The starting design was a 78-residue minibinder modelled against dodecin, with its first helix lying across the target and its first strand paired along a target strand. All structures and binding outcomes here were computed, and none was measured.

Target sequence: MSAHIYKKLEIVGSSATSIEEAVNNAVAKAAETIRNIRWVELVETRCHVENQKIAYWQVTCKIGFTLDEN

Starting binder: DDDDDEDDDAAELRRQLRLAERVAKELASLVPSPVAEIVIRFALSPDGELTLTFKIQTDDGRITITIDENGVEIEIEN

In silico complex, binder last:
């Protein structure tokens, strides 16, 4: 049911398309090297504006995962 | 049972993200001062109400817009 010990890492995802894609990109990349991901916290969403248009999105996420006990 | 709660939360979050995207696009287009960055925060109250806060960085300072079920509040920082 529950993990007893876990760690959080902060990661920034980006996307030219949407906030949701930026989050998904961050989680997917983290999953390549982090095992046992249990939750994601959205800390801050930032967009960068150029010529009165949004150029891209950046989402700061905290990824919570359990530590392996080997 | 609890798995369905995550789907409901995910759907509502997705809807709020799309609303935040739409508002951010309008702000970037409508604010007459050059906008370089908009920072968006999502906050849940103890009552479970979602609040969206937009911090808009312009040449003249920062504008903060807060949107919740009670309405829209605007604060200008010099």
């Amino acid at each position: 049911m529950s993990a007893h010990i876990y760690k959080k890492l902060e990661i920034v995802g980006s996307s030219a398309t949407s906030i949701e894609e930026a989050v998904n990109n961050a989680v997917a990349k983290a999953a390549e090297t982090i095992r046992n991901i249990r939750w994601v916290e959205l800390v801050e969403t930032r967009c960068h504006v150029e010529n009165q248009k949004i150029a891209y999105w950046q989402v700061t996420c905290k990824i919570g995962f359990t530590l392996d006990e080997n | 049972d609890d798995d369905d709660d995550e789907d409901d939360d995910a759907a509502e979050l997705r809807r709020q993200l799309r609303l935040a995207e739409r508002v951010a696009k309008e702000l970037a287009s409508l604010v007459p001062s050059p906008v370089a960055e908009i920072v968006i925060r999502f906050a849940l109250s103890p009552d479970g109400e979602l609040t969206l806060t937009f911090k808009i960085q312009t040449d003249d300072g920062r504008i903060t817009i807060t949107i919740d079920e009670n309405g829209v509040e605007i604060e200008i920082e010099n």

Binder A36, I38 and I40 made backbone hydrogen bonds with target V49, C47 and T45, respectively. From the binder helix, L13, L17, A24 and A28 covered hydrophobic target residues L42, I19, W57 and V49. Salt bridges joined binder R14, E37 and R41 to target E20, R46 and E44. This design was the first template, the running best on which substitutions were made.

Step 1. The prediction was that K25R with P34D strengthened binding. Arginine kept the lysine's contact with target I54 and added a hydrogen bond to the target T17 backbone. D34 paired with the backbone of target N51, perhaps because it has the amide hydrogen that proline lacks, and binder V31 bonded to target Q52. Both substitutions entered the template.

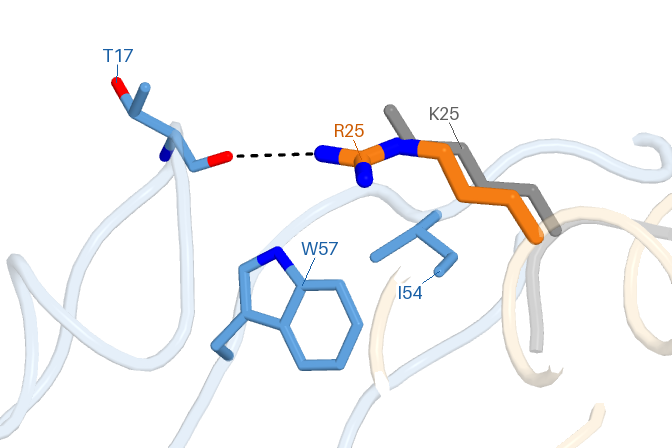
K25R beside target T17, I54 and W57, with the old side chain gray, the new one orange and target residues blue. In every panel, a dashed line is a polar contact in that particular model; the text goes by what most predictions agree on, which may be fewer bonds.

Step 2. Scored the S29K, E49D variant; predicted verdict inconsequential. Binder position 29 only grazed target Q52 with either side chain, and binder position 49 had no lasting contact. The template stayed.

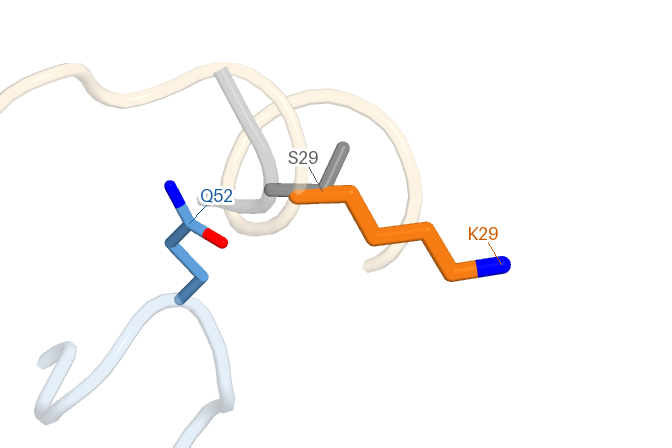
S29K near target Q52.

Step 3. Predicted binding after L17M and D47T was stronger. Methionine held leucine's contacts with target I19 and E20 and also reached target L42, plausibly through its longer, flexible chain. Binder position 47 stayed off the interface, although its contribution was not isolated. Both were carried forward.

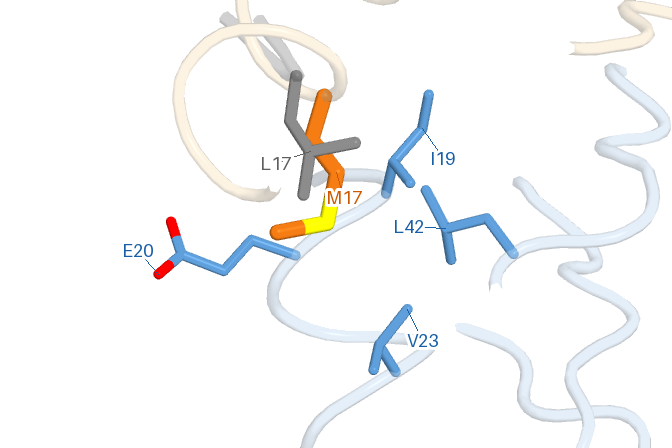
L17M among target I19, E20, V23 and L42.

Step 4. A24L with F42H was expected to weaken binding. L24 spread from target W57 to T45 and C47, and H42 added hydrogen bonds to target V43 and T45. Binder I40, however, lost its packing against target T45 and C47, suggesting that the new contacts displaced useful ones. Neither substitution was kept.

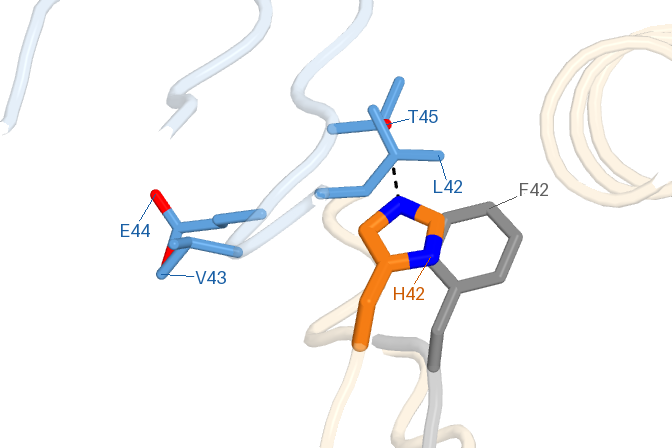
F42H along target L42, V43, E44 and T45.

Step 5. Scored D34E with R41I; the computed effect was negligible. E34 preserved the backbone bond to target N51, which needs no particular side-chain length. I41 gave up the salt bridge to target E44, apparently a dispensable one, while binder R18 gained one with target E20. The template was unchanged.

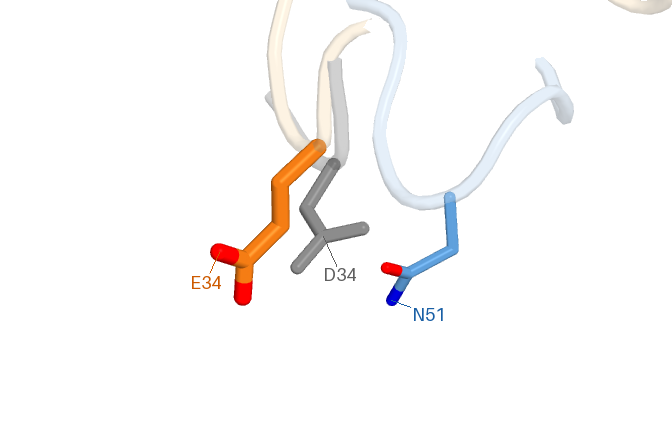
D34E beside target N51.

Step 6. Modelled binding after R25A and E37K was weaker. Alanine could not maintain the hydrogen bond to target T17, and lysine replaced the salt bridge to target R46 with a like charge. Either loss could have mattered, and the pair was dropped.

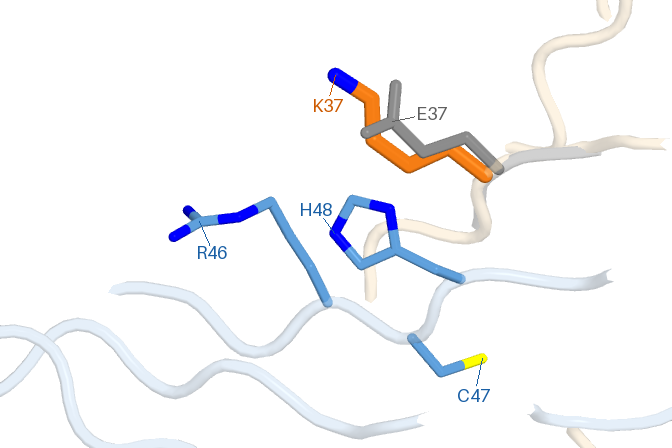
E37K near target R46, C47 and H48.

Step 7. L13F, A36W and I38L together were predicted to weaken binding greatly. F13 still met target L42, and the strand's backbone bonds survived. Packing against target V49 passed from binder position 38 to W36, and binder V31 lost its bond to target Q52. A poorer fit around target V49 was a possible cause. The template stood.

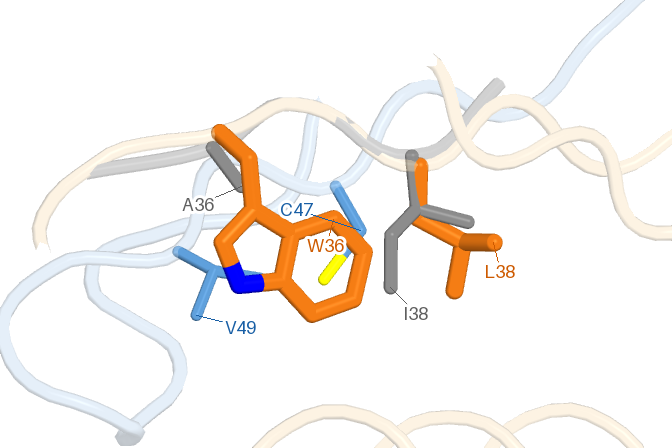
I38L and A36W against target C47 and V49.

Step 8. Scored the R25I, A36I, I40Y variant; predicted verdict severely detrimental, and it was discarded. No reliable bound arrangement emerged. Isoleucine could not supply arginine's hydrogen bond to target T17, and the bulkier strand residues may have crowded the pairing with target V49 and T45.

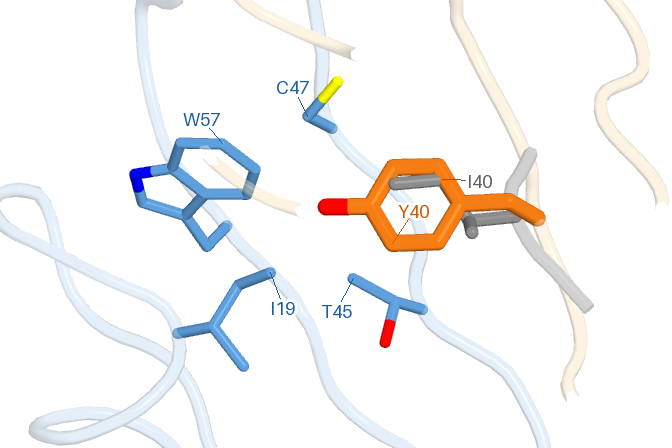
I40Y with target I19, T45, C47 and W57.

Step 9. Computed binding after M17F, A20R and A36P was far weaker. F17 added contact with target V23 and binder R20 bonded to target T45, but P36 lost the backbone bond to target V49. Proline cannot donate such a bond, so broken strand pairing may have outweighed the gains. None was retained.

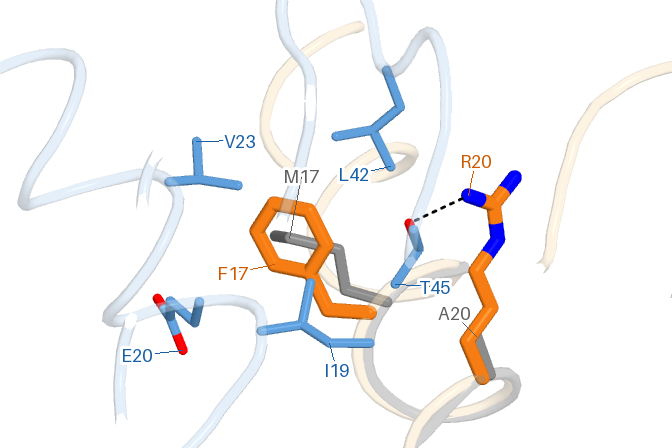
M17F and A20R with target I19, E20, V23, L42 and T45.

Step 10. The prediction was that A24V, A28S and I40R sharply weakened binding. The binder could not be placed with confidence, and the template stayed. The original side chains had rested on target W57, V49, I54 and C47, a largely nonpolar surface that probably suited this mix of bulk and polarity poorly.

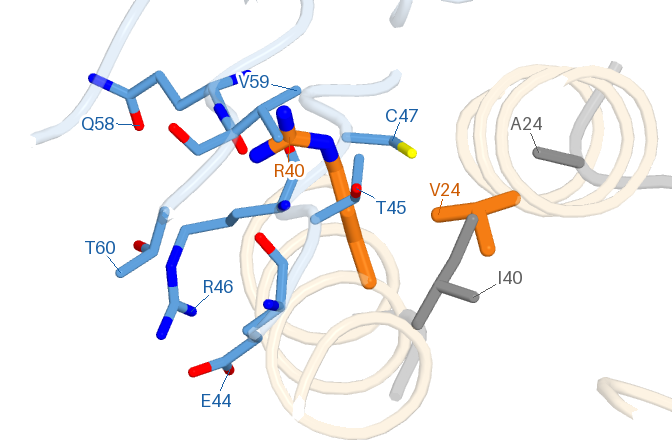
I40R and A24V laid onto the template's pose, near target T45, R46, C47 and V59.

Step 11. Scored R25L with A28Y; the modelled effect was strongly detrimental, and both were dropped. The pose was too uncertain to interpret. Leucine removed the group that had bonded to target T17, and tyrosine may not have fitted where alanine sat against target V49 and I54.

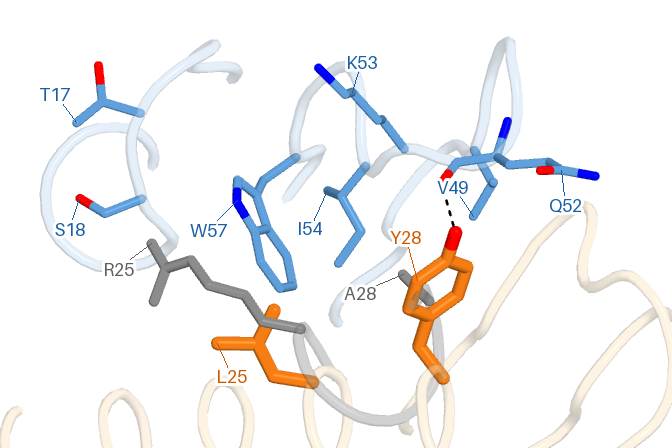
A28Y and R25L near target T17, V49, I54 and W57.

Step 12. Predicted binding after M17Q and I38G was much weaker, with no dependable pose. Glutamine brought a polar amide to the position facing target I19 and L42. Glycine removed the side chain covering target C47 and V49 and may also have loosened the strand. Neither was kept.

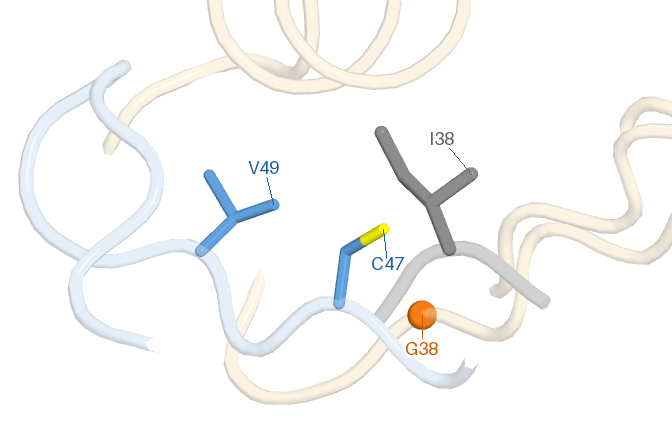
I38G laid onto the template's pose, beside target C47 and V49.

Step 13. A36L with I38V was expected to weaken binding greatly. L36 lost the backbone bond to target V49, while the shorter V38 still met target C47 but no longer reached V49. Losing both holds on that residue was a likely explanation, and the template remained.

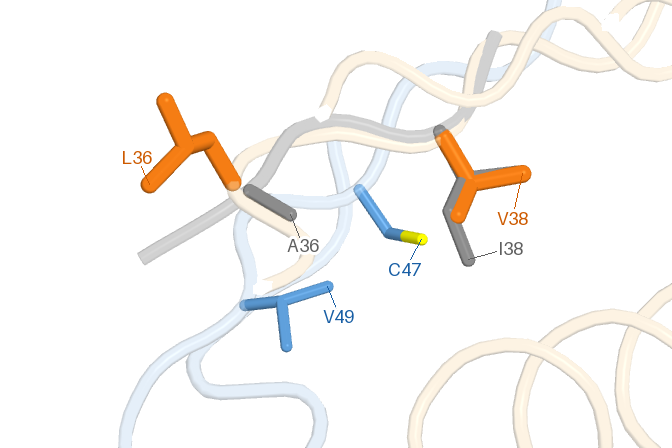
I38V and A36L beside target C47 and V49.

Step 14. Scored the E37D, I40E variant; predicted verdict about neutral. D37 exchanged the salt bridge with target R46 for a hydrogen bond to target H48. E40 lost isoleucine's packing but kept the backbone pairing and added a hydrogen bond to target T45. The polar gains may have offset the losses. The template did not change.

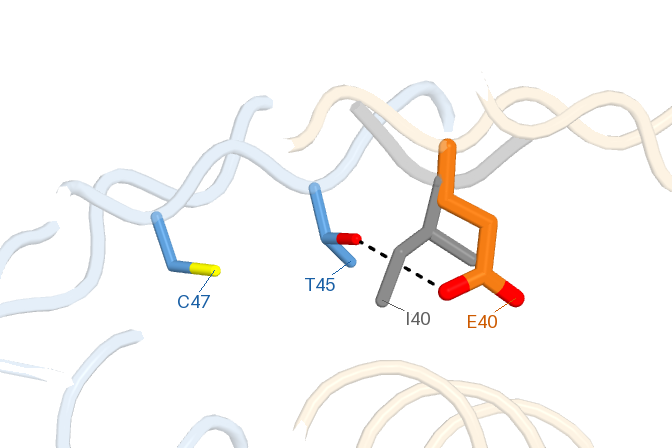
I40E beside target T45 and C47.

Step 15. Modelled binding after E21R and R41K was about the same. R21 gave up glutamate's packing and its bonds to the backbone of target I19 and E20, forming a possibly compensating salt bridge with target E20. K41 only brushed target E44. Neither was adopted.

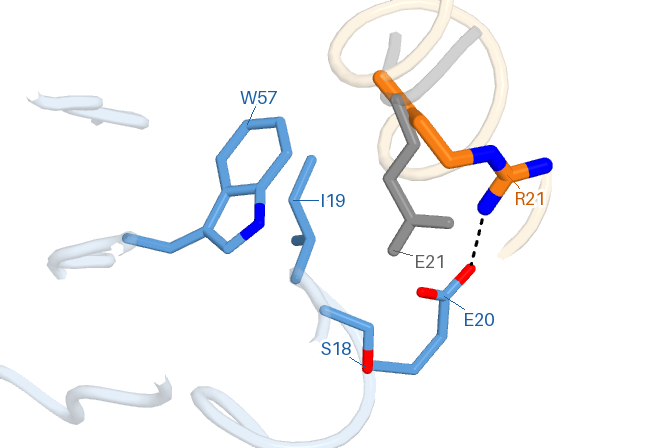
E21R near target S18, I19, E20 and W57.

Step 16. E21V with A36M was predicted to weaken binding severely, and no trustworthy pose emerged. Valine lacked an oxygen to accept hydrogen bonds from the backbone at target I19, and methionine may have crowded the pairing with target V49. The pair was set aside.

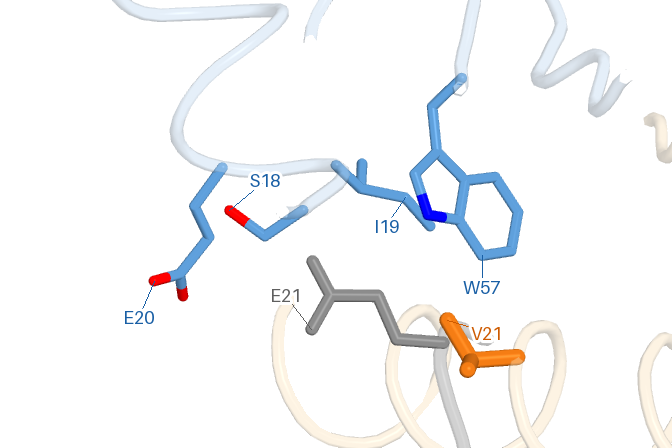
E21V near target S18, I19, E20 and W57.

Step 17. Scored the E21T, S29K, I65V variant; predicted verdict beneficial. The smaller, uncharged T21 kept the hydrogen bond to the target I19 backbone and the contacts with target S18 and W57. Binder M17 reached target V23, binder R18 paired with target E20, and binder I40 met target W57. K29 remained marginal and V65 had no lasting contact, so a better-seated helix around T21 was plausible but not isolated. All three entered the template.

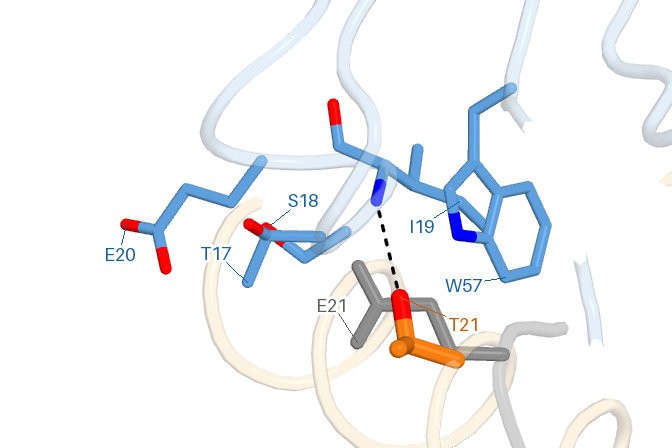
E21T near target T17, S18, I19, E20 and W57.

Step 18. Computed binding after V35T, R41D and F42I was essentially unchanged. Binder position 35 still only skimmed target V49 and E50, and position 41 was disengaged before and after. I42 lost phenylalanine's contact with target T45 at little apparent cost. The template stayed.

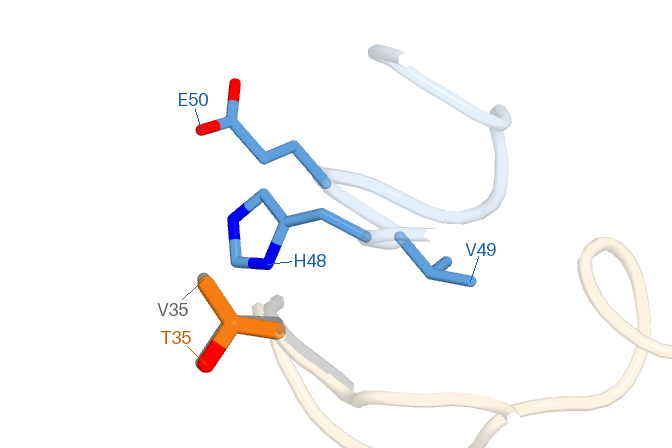
V35T near target H48, V49 and E50.

Step 19. The prediction was that A28L with I40E greatly weakened binding. L28 added contact with target I54, but the binder loop lost its bonds to target N51 and Q52. E40 traded packing on target T45 and W57 for a hydrogen bond to T45. Because I40E had been tolerated in step 14, leucine prying the loop away seemed likelier, although the template and partner substitution differed. Neither was kept.

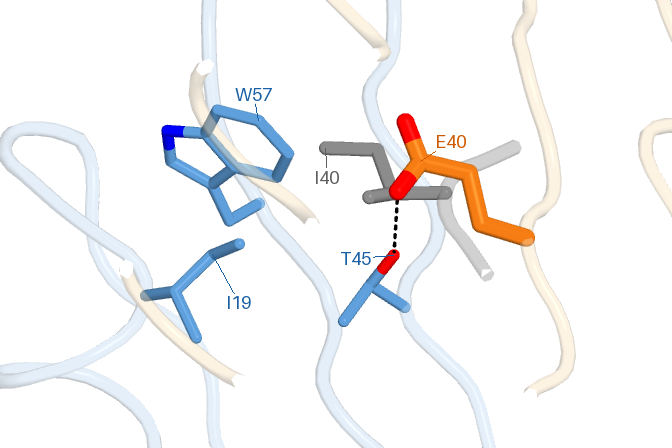
I40E with target I19, T45 and W57.

The best design came from step 17 and carried L17M, E21T, K25R, S29K, P34D, D47T and I65V. It was predicted to bind far better than the start, with a confidently modelled interface.

Final binder: DDDDDEDDDAAELRRQMRLATRVARELAKLVPSDVAEIVIRFALSPTGELTLTFKIQTDDGRITVTIDENGVEIEIEN

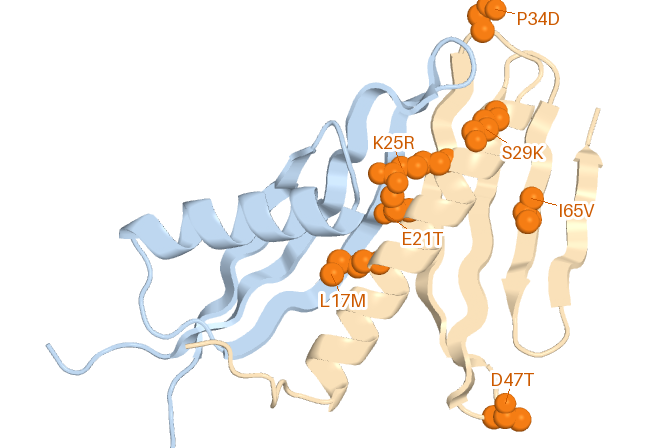
The final complex, with the target pale blue, the binder pale orange and side chains that differ from the start as orange spheres.

The predictions favored unbroken backbone pairing from binder positions 34, 36, 38 and 40 to target N51, V49, C47 and T45. Along that stretch they preferred aspartate or glutamate at 34, alanine at 36 and isoleucine at 38. Position 40 suited isoleucine, with glutamate tolerated in one setting, and position 37 suited an acid near target R46 and H48.

On the binder helix, they favored methionine at 17 over target I19, V23 and L42, a small polar threonine at 21, arginine at 25 reaching the target T17 backbone, and alanines at 24 and 28. Binder positions 29, 35 and 41 appeared permissive. Since substitutions always came in groups, these preferences remained inferences, but the predictions argued against added bulk at 24, 28 or 36, proline or glycine in the pairing strand, a positive charge at 37, and nonpolar replacements at 25.